Student: The target is the P27 family phage terminase small subunit from Prevotella, with sequence: MNDLNNKVKKKCKALIKLLQSQNKYTPDLSIQIGILAQLWVKTDSLGQEILSDEHQSVIAEVSREGNPRYGINPLDSLYLMYIDKLQTAIRASGMNTDSKSTIATEDQLNAFMNAIKDD

The starting minibinder is: MSRFERRRKLFALRRKRRITRAHFSLASETLQIYLAAGNGEGAEELREKLEELIEEIEEIDEEFEELLEELE

The two are predicted to dock like this:
Amino acid sequence: MNDLNNKVKKKCKALIKLLQSQNKYTPDLSIQIGILAQLWVKTDSLGQEILSDEHQSVIAEVSREGNPRYGINPLDSLYLMYIDKLQTAIRASGMNTDSKSTIATEDQLNAFMNAIKDD
Amino acid sequence: MSRFERRRKLFALRRKRRITRAHFSLASETLQIYLAAGNGEGAEELREKLEELIEEIEEIDEEFEELLEELE
Repeated sequence: MNDLNNKVKKKCKALIKLLQSQNKYTPDLSIQIGILAQLWVKTDSLGQEILSDEHQSVIAEVSREGNPRYGINPLDSLYLMYIDKLQTAIRASGMNTDSKSTIATEDQLNAFMNAIKDD
Repeated sequence: MSRFERRRKLFALRRKRRITRAHFSLASETLQIYLAAGNGEGAEELREKLEELIEEIEEIDEEFEELLEELE
């Protein structure tokens, strides 16, 4: 419990510094940054659990009729939802944009995307 | 291995791949944040993470292909 609060405080400070470095921080953003920091810390925590070798994404279940079936670990669905919410919040904040280096960032992204698309 | 277990593993690999790609997408956006802020140390850390995620996706795809060949 205390460790979670400390992580959220550290993330808030880091996010404020990132926004300040881009001249995008105003005090009006304090609530939004707090929500973003909490979401980010929870997403990281959930990711550490789900990306571990011990995690099973699929659980064997038995239906009410007695038939075997695949169940999806609900933590996987929650993690995907958290990532989606987090990315939406990041884009809403504008902190992931930089007009000075936009072209370089796009080239780097294209290089990584091509690497994962390679057969 | 039984057909049920093979199908379960194939489904789990597709789920793991989807989750790993989502993690990659988030890490890519975080990289953009560090680049926009001019934080070279943070950006380098994220580039290393992206490389690890690419390797993980490649490993998942290899295992998936092996299990598919066993299905006939």

Tutor: Every structure and every shift in binding discussed here is a computed prediction, not a measurement.

Student: The first step changes binder glutamate 29 to lysine. The glutamate hydrogen-bonds to target Gln87 and forms a salt bridge with target Arg91. Does the variant hold on more tightly?

Tutor: Seemingly not; its predicted grip loosens, and no reliable pose emerges. A positive lysine facing Arg91 probably turns attraction into repulsion. The starting design remains the incumbent, our best so far.

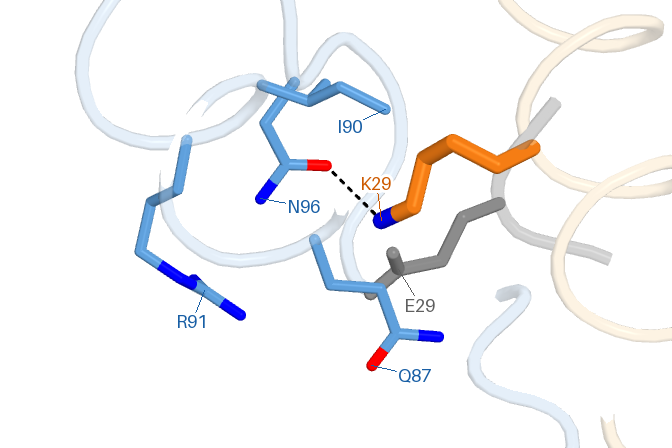
Glutamate 29 (gray) to lysine (orange), with target Gln87, Ile90, Arg91 and Asn96 in blue. Each close-up shows one of several predicted models, with close polar atoms joined by dashes; only those that persist from model to model count as bonds in the text.

Student: Next come glutamate 29 to valine and isoleucine 33 to arginine. Glu29 pairs with target Gln87 and Arg91, while Ile33 nestles among target Leu18, Trp40, Ile90, Met95 and Asn96. Is this beneficial?

Tutor: No, it is predicted to be highly detrimental, and the binder's placement becomes uncertain. Losing the salt bridge or pushing a charge into a greasy patch could each be responsible.

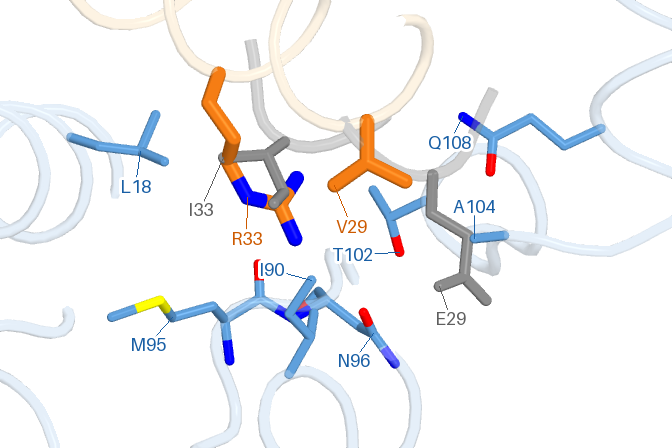
Isoleucine 33 to arginine and glutamate 29 to valine, with target Leu18, Ile90 and Met95.

Student: Binder Arg8 lies against target Val58 and Tyr70, with a backbone hydrogen bond to the latter. Does arginine 8 to lysine reduce the hold?

Tutor: No, the modelled hold is essentially unaffected. Lysine lacks that bond but touches both residues, which may be enough. The incumbent stays.

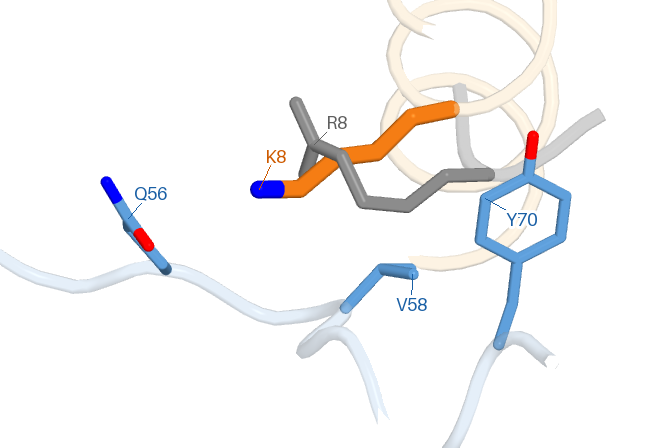
Arginine 8 to lysine, beside target Val58 and Tyr70.

Student: Binder Arg15 rests on target Ile72. Does arginine 15 to asparagine tighten the grip?

Tutor: Seemingly yes, by the prediction, so this becomes the incumbent. Asparagine still meets Ile72, while binder Phe11 gains target Gly71 and binder Arg8 leaves target Val58. A shorter side chain may fit more easily, though the contacts offer no clear explanation.

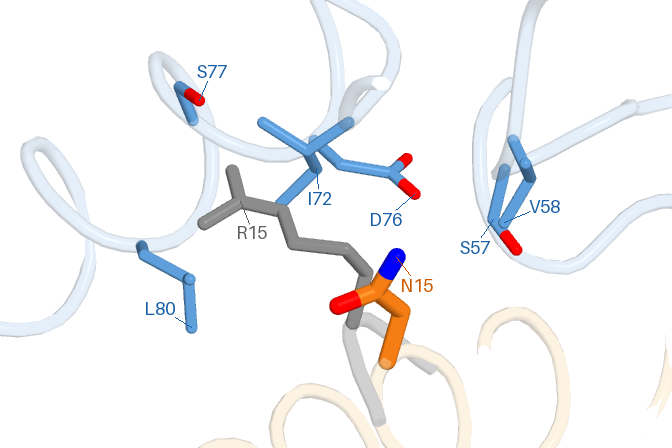
Arginine 15 to asparagine, near target Ser57, Ile72 and Asp76.

Student: Is isoleucine 33 to histidine beneficial, where the isoleucine fills the patch around target Leu18, Trp40 and Met95?

Tutor: No, the computed effect is severely detrimental, with no dependable pose. This mostly nonpolar patch probably accommodates a polar ring poorly.

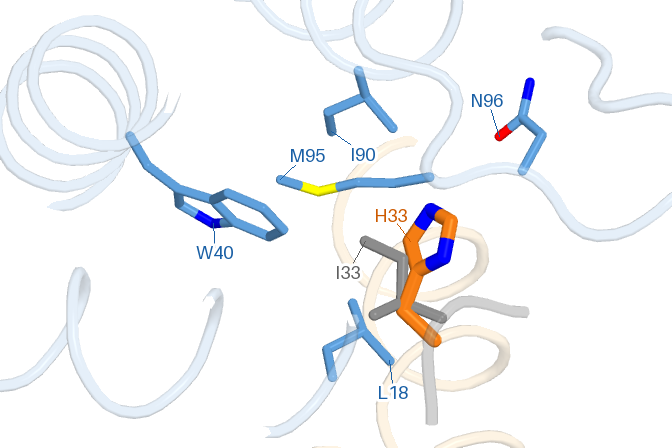
Isoleucine 33 to histidine, among target Leu18, Trp40, Ile90 and Met95.

Student: Binder Thr20 has no lasting contact with the target. Does threonine 20 to arginine reduce the hold?

Tutor: No, the predicted hold becomes firmer, and the change is kept. Arginine reaches target Leu51, so its length probably extends the interface. Nearby, binder His23 gains a hydrogen bond to target Tyr79, although binder Ile33 loses target Trp40 and Ile90.

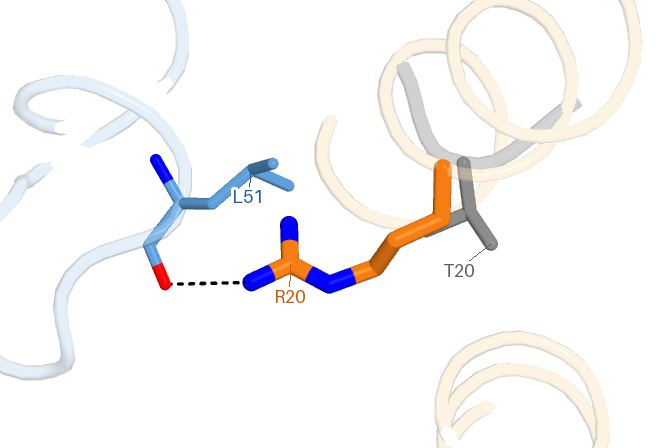
Threonine 20 to arginine, beside target Leu51.

Student: Binder Ala22 sits against target Ile83. Does the alanine 22 to leucine variant hold on more tightly?

Tutor: Seemingly not; its modelled grip loosens sharply, and the complex has no trustworthy arrangement. The helix probably lies too close to the target here to admit a leucine.

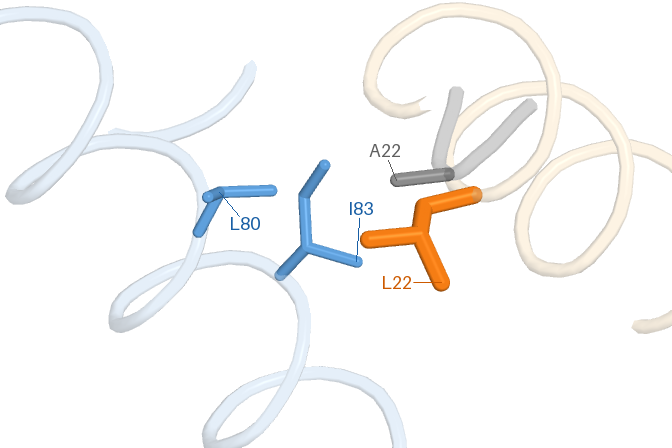
Alanine 22 to leucine, facing target Leu80 and Ile83.

Student: Binder Arg8 touches target Tyr70, while binder Leu31 has no regular partner on the target. Are arginine 8 to isoleucine and leucine 31 to phenylalanine beneficial together?

Tutor: No, they are predicted to be inconsequential, and neither is kept. Isoleucine meets target Val58 and Tyr70, and phenylalanine finds target Phe112. Losses may offset this: binder Phe4 leaves target Pro68, and binder Glu29 loses a hydrogen bond to target Asn96.

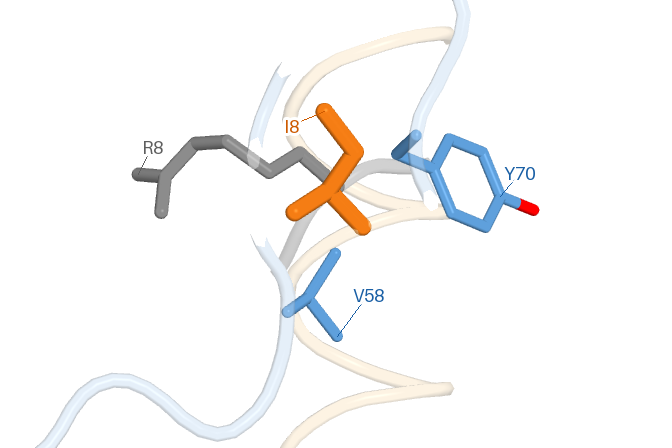
Arginine 8 to isoleucine, beside target Val58 and Tyr70.

Student: This step pairs arginine 8 to isoleucine with histidine 23 to tyrosine. The arginine touches target Tyr70; the histidine touches target Leu51 and hydrogen-bonds to target Tyr79. Is the hold reduced?

Tutor: No, the computed hold becomes firmer, and both join the incumbent. Ile8 keeps Tyr70, and Tyr23 keeps Leu51 without the hydrogen bond. More hydrophobic side chains may suit these surfaces, but no new contact explains the gain, and neither change is tested alone.

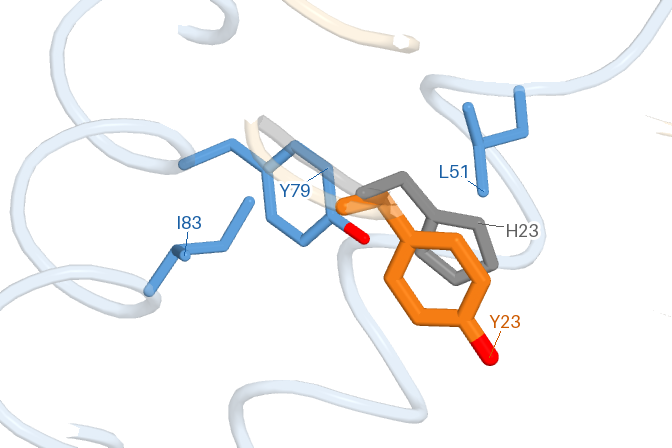
Histidine 23 to tyrosine, near target Leu51, Tyr79 and Ile83.

Student: Binder Ile8 now leans on target Tyr70. Does isoleucine 8 to serine tighten the grip?

Tutor: Seemingly not; the predicted grip stays similar, so isoleucine remains. Even little serine reaches Tyr70, suggesting that this position needs no large hydrophobic group.

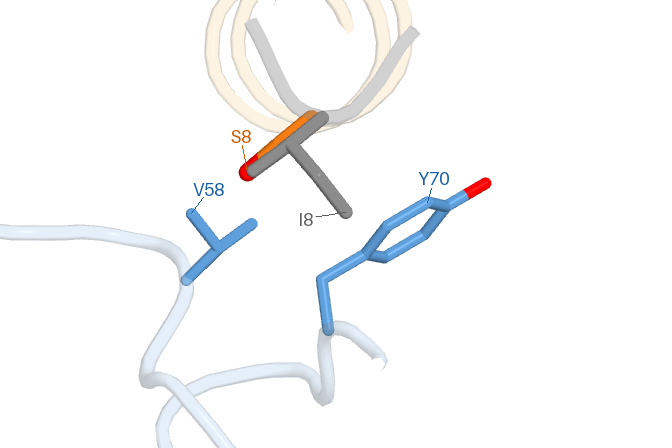
Isoleucine 8 to serine, beside target Val58 and Tyr70.

Student: Binder Phe11 contacts target Val58, and binder Arg20 lies against target Leu51, hydrogen-bonding to its backbone. Can phenylalanine 11 to tyrosine with arginine 20 to tyrosine be regarded as beneficial?

Tutor: No, the pair is modelled as detrimental. Tyr20 preserves both interactions with Leu51, but Tyr11 loses Val58 and only grazes target Ile72. That suggests a hydroxyl is unwelcome on this nonpolar surface, though either change could contribute.

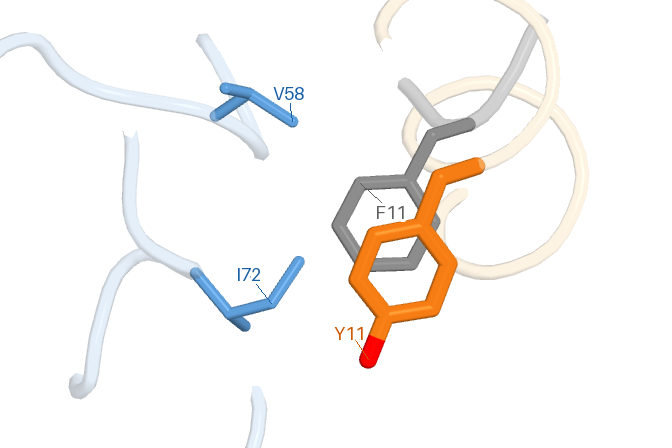
Phenylalanine 11 to tyrosine, near target Val58 and Ile72.

Student: Binder Phe4 rests on target Tyr70, and binder Phe11 on target Val58. Do phenylalanine 4 to methionine and phenylalanine 11 to methionine reduce the hold?

Tutor: No, the hold is predicted to become firmer, giving a new incumbent. Met4 keeps Tyr70, while Met11 spans target Val58 and Ile72. Binder Asn15 gains a hydrogen bond to target Asp76, and binder Ser25 regains a backbone hydrogen bond with target Gln87. Flexible methionines may let the helix settle better, but the credit belongs to the pair.

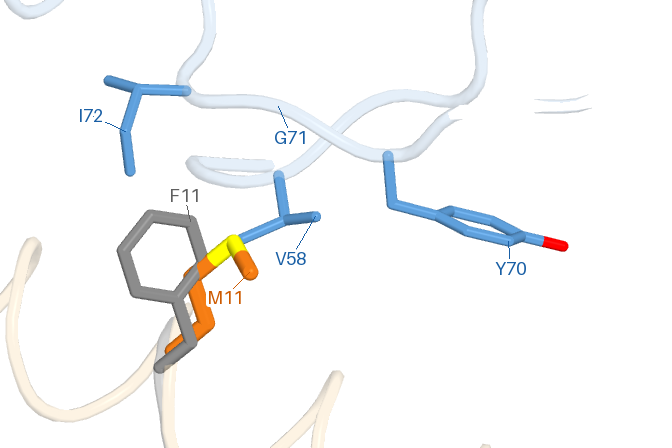
Phenylalanine 11 to methionine, with target Val58, Tyr70 and Ile72.

Student: Binder Ala37 only brushes target Leu18 and Ser21. Does alanine 37 to serine give a tighter grip?

Tutor: Seemingly not; the computed grip stays similar, and alanine stays. Serine settles against Leu18, probably too peripheral a gain to matter.

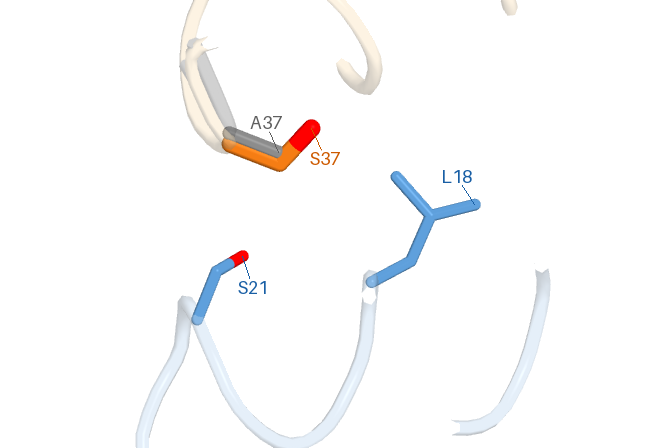
Alanine 37 to serine, near target Leu18 and Ser21.

Student: Binder Glu29 engages target Gln87 and Arg91, and binder Ile33 touches target Leu18, Met95 and Asn96. Is glutamate 29 to aspartate with isoleucine 33 to valine beneficial?

Tutor: No, it is inconsequential in the prediction, and the incumbent stands. Aspartate retains the hydrogen bond and salt bridge, while valine loses only Leu18. Preserving each position's chemistry probably makes the shortening tolerable.

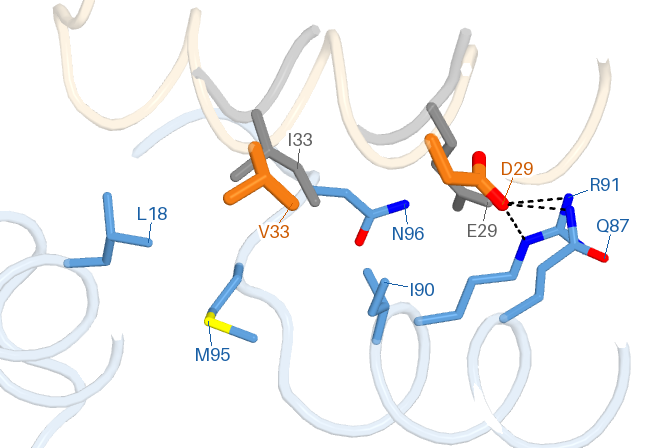
Isoleucine 33 to valine and glutamate 29 to aspartate, with target Leu18, Gln87, Arg91 and Met95.

Student: Now glutamate 29 to aspartate, at that same salt bridge, comes with leucine 67 to isoleucine, on the binder's second helix and without stable target contact. Is the hold reduced?

Tutor: No, the expected hold is much the same, and neither is adopted. Aspartate again bonds with target Gln87 and Arg91, and binder Ile67 stays out of the interface.

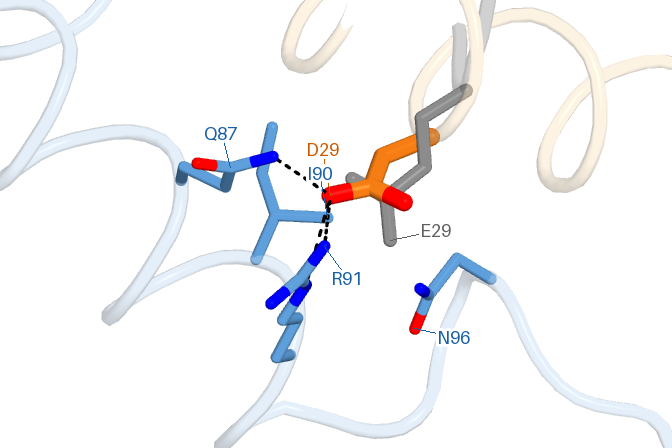
Glutamate 29 to aspartate, with target Gln87, Ile90, Arg91 and Asn96.

Student: Does glutamate 29 to aspartate alone, opposite target Gln87 and Arg91, tighten the grip?

Tutor: Seemingly not; the modelled grip stays similar, so glutamate remains. Both polar interactions survive, suggesting that charge matters more than length here.

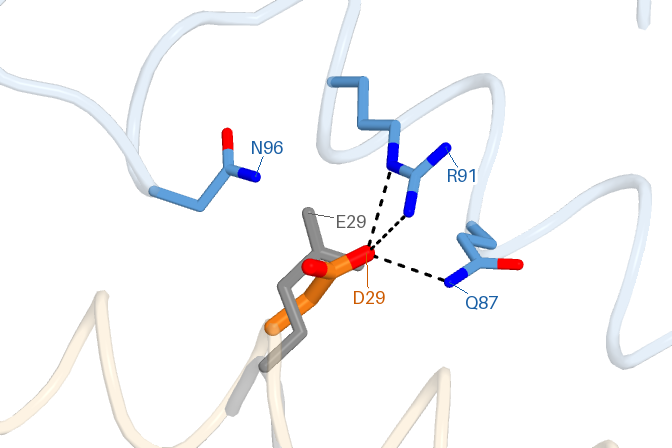
Glutamate 29 to aspartate, facing target Gln87, Arg91 and Asn96.

Student: Binder Ser25 makes backbone and side-chain hydrogen bonds with target Gln87. Is serine 25 to glutamine beneficial?

Tutor: No, it is predicted to be inconsequential and is not retained. Glutamine touches target Met113 instead, and binder Glu29 also loses its bond to Gln87. The new packing may compensate for the lost bonds.

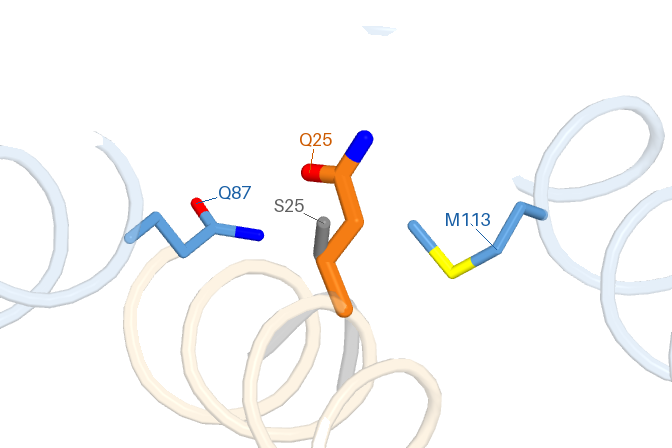
Serine 25 to glutamine, with target Gln87 and Met113.

Student: Glu58, on the binder's second helix, makes no persistent target contact. Does glutamate 58 to tyrosine reduce the hold?

Tutor: No, the computed hold is about the same, presumably because tyrosine finds no partner either. The incumbent stays.

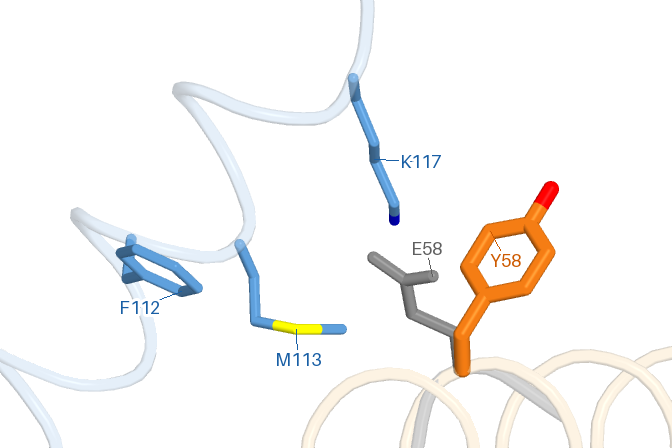
Glutamate 58 to tyrosine, with target Phe112, Met113 and Lys117.

Student: Binder Ile8 touches target Val58 and Tyr70, and binder Glu29 pairs with target Gln87 and Arg91. Do isoleucine 8 to glutamate and glutamate 29 to serine tighten the grip?

Tutor: Seemingly not; the predicted grip loosens. Glu8 keeps only Tyr70, and Ser29 bonds to Gln87 but loses Arg91. Given position 8's tolerance in other steps, the missing salt bridge is the likelier cause, though it is not isolated.

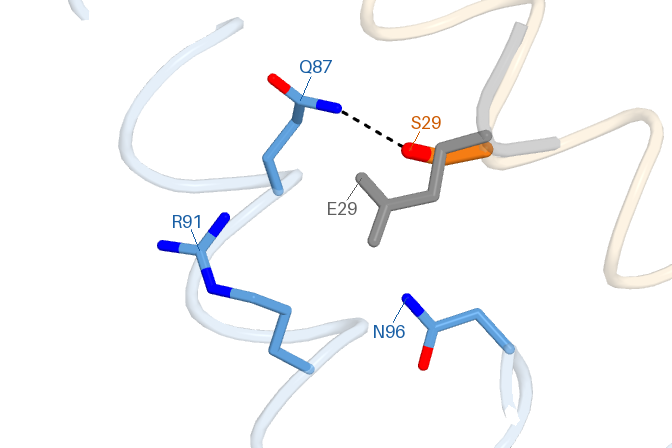
Glutamate 29 to serine, facing target Gln87, Arg91 and Asn96.

Student: Which design comes out best overall?

Tutor: The incumbent carrying Met4, Ile8, Met11, Asn15, Arg20 and Tyr23, which is predicted to bind far better than the start: MSRMERRIKLMALRNKRRIRRAYFSLASETLQIYLAAGNGEGAEELREKLEELIEEIEEIDEEFEELLEELE

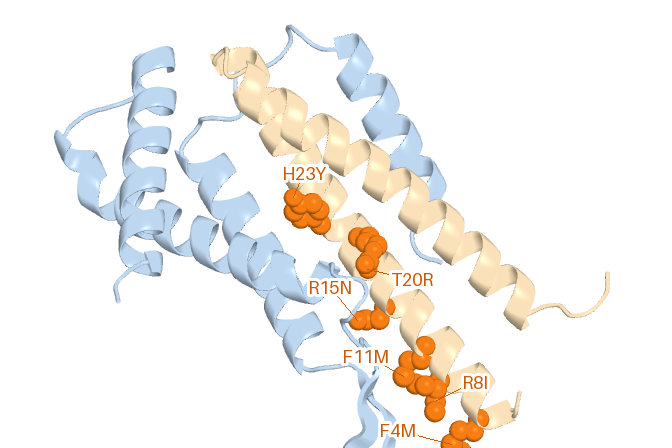
The final complex, with the target pale blue, the binder pale orange and changed side chains as orange spheres.

Student: What does this target want from a binder?

Tutor: The predictions favor one long helix carrying most of the interface. At one end, they favor nonpolar side chains against target Val58, Tyr70 and Ile72, with methionines at binder positions 4 and 11 doing well together; position 8 is permissive. Further along, they favor a compact asparagine at 15 by target Asp76, and arginine at 20 reaching target Leu51, which binder Tyr23 also touches. Binder Ile19, Phe24 and Leu26 add hydrophobic packing, though no step tests them.

They also favor a small residue at binder position 22 against target Ile83, an acid of either length at 29 for target Gln87 and Arg91, and a branched hydrocarbon at 33 by target Met95. The things to avoid are bulk at 22, a reversed or probably even a missing charge at 29, and polar or charged groups at 33.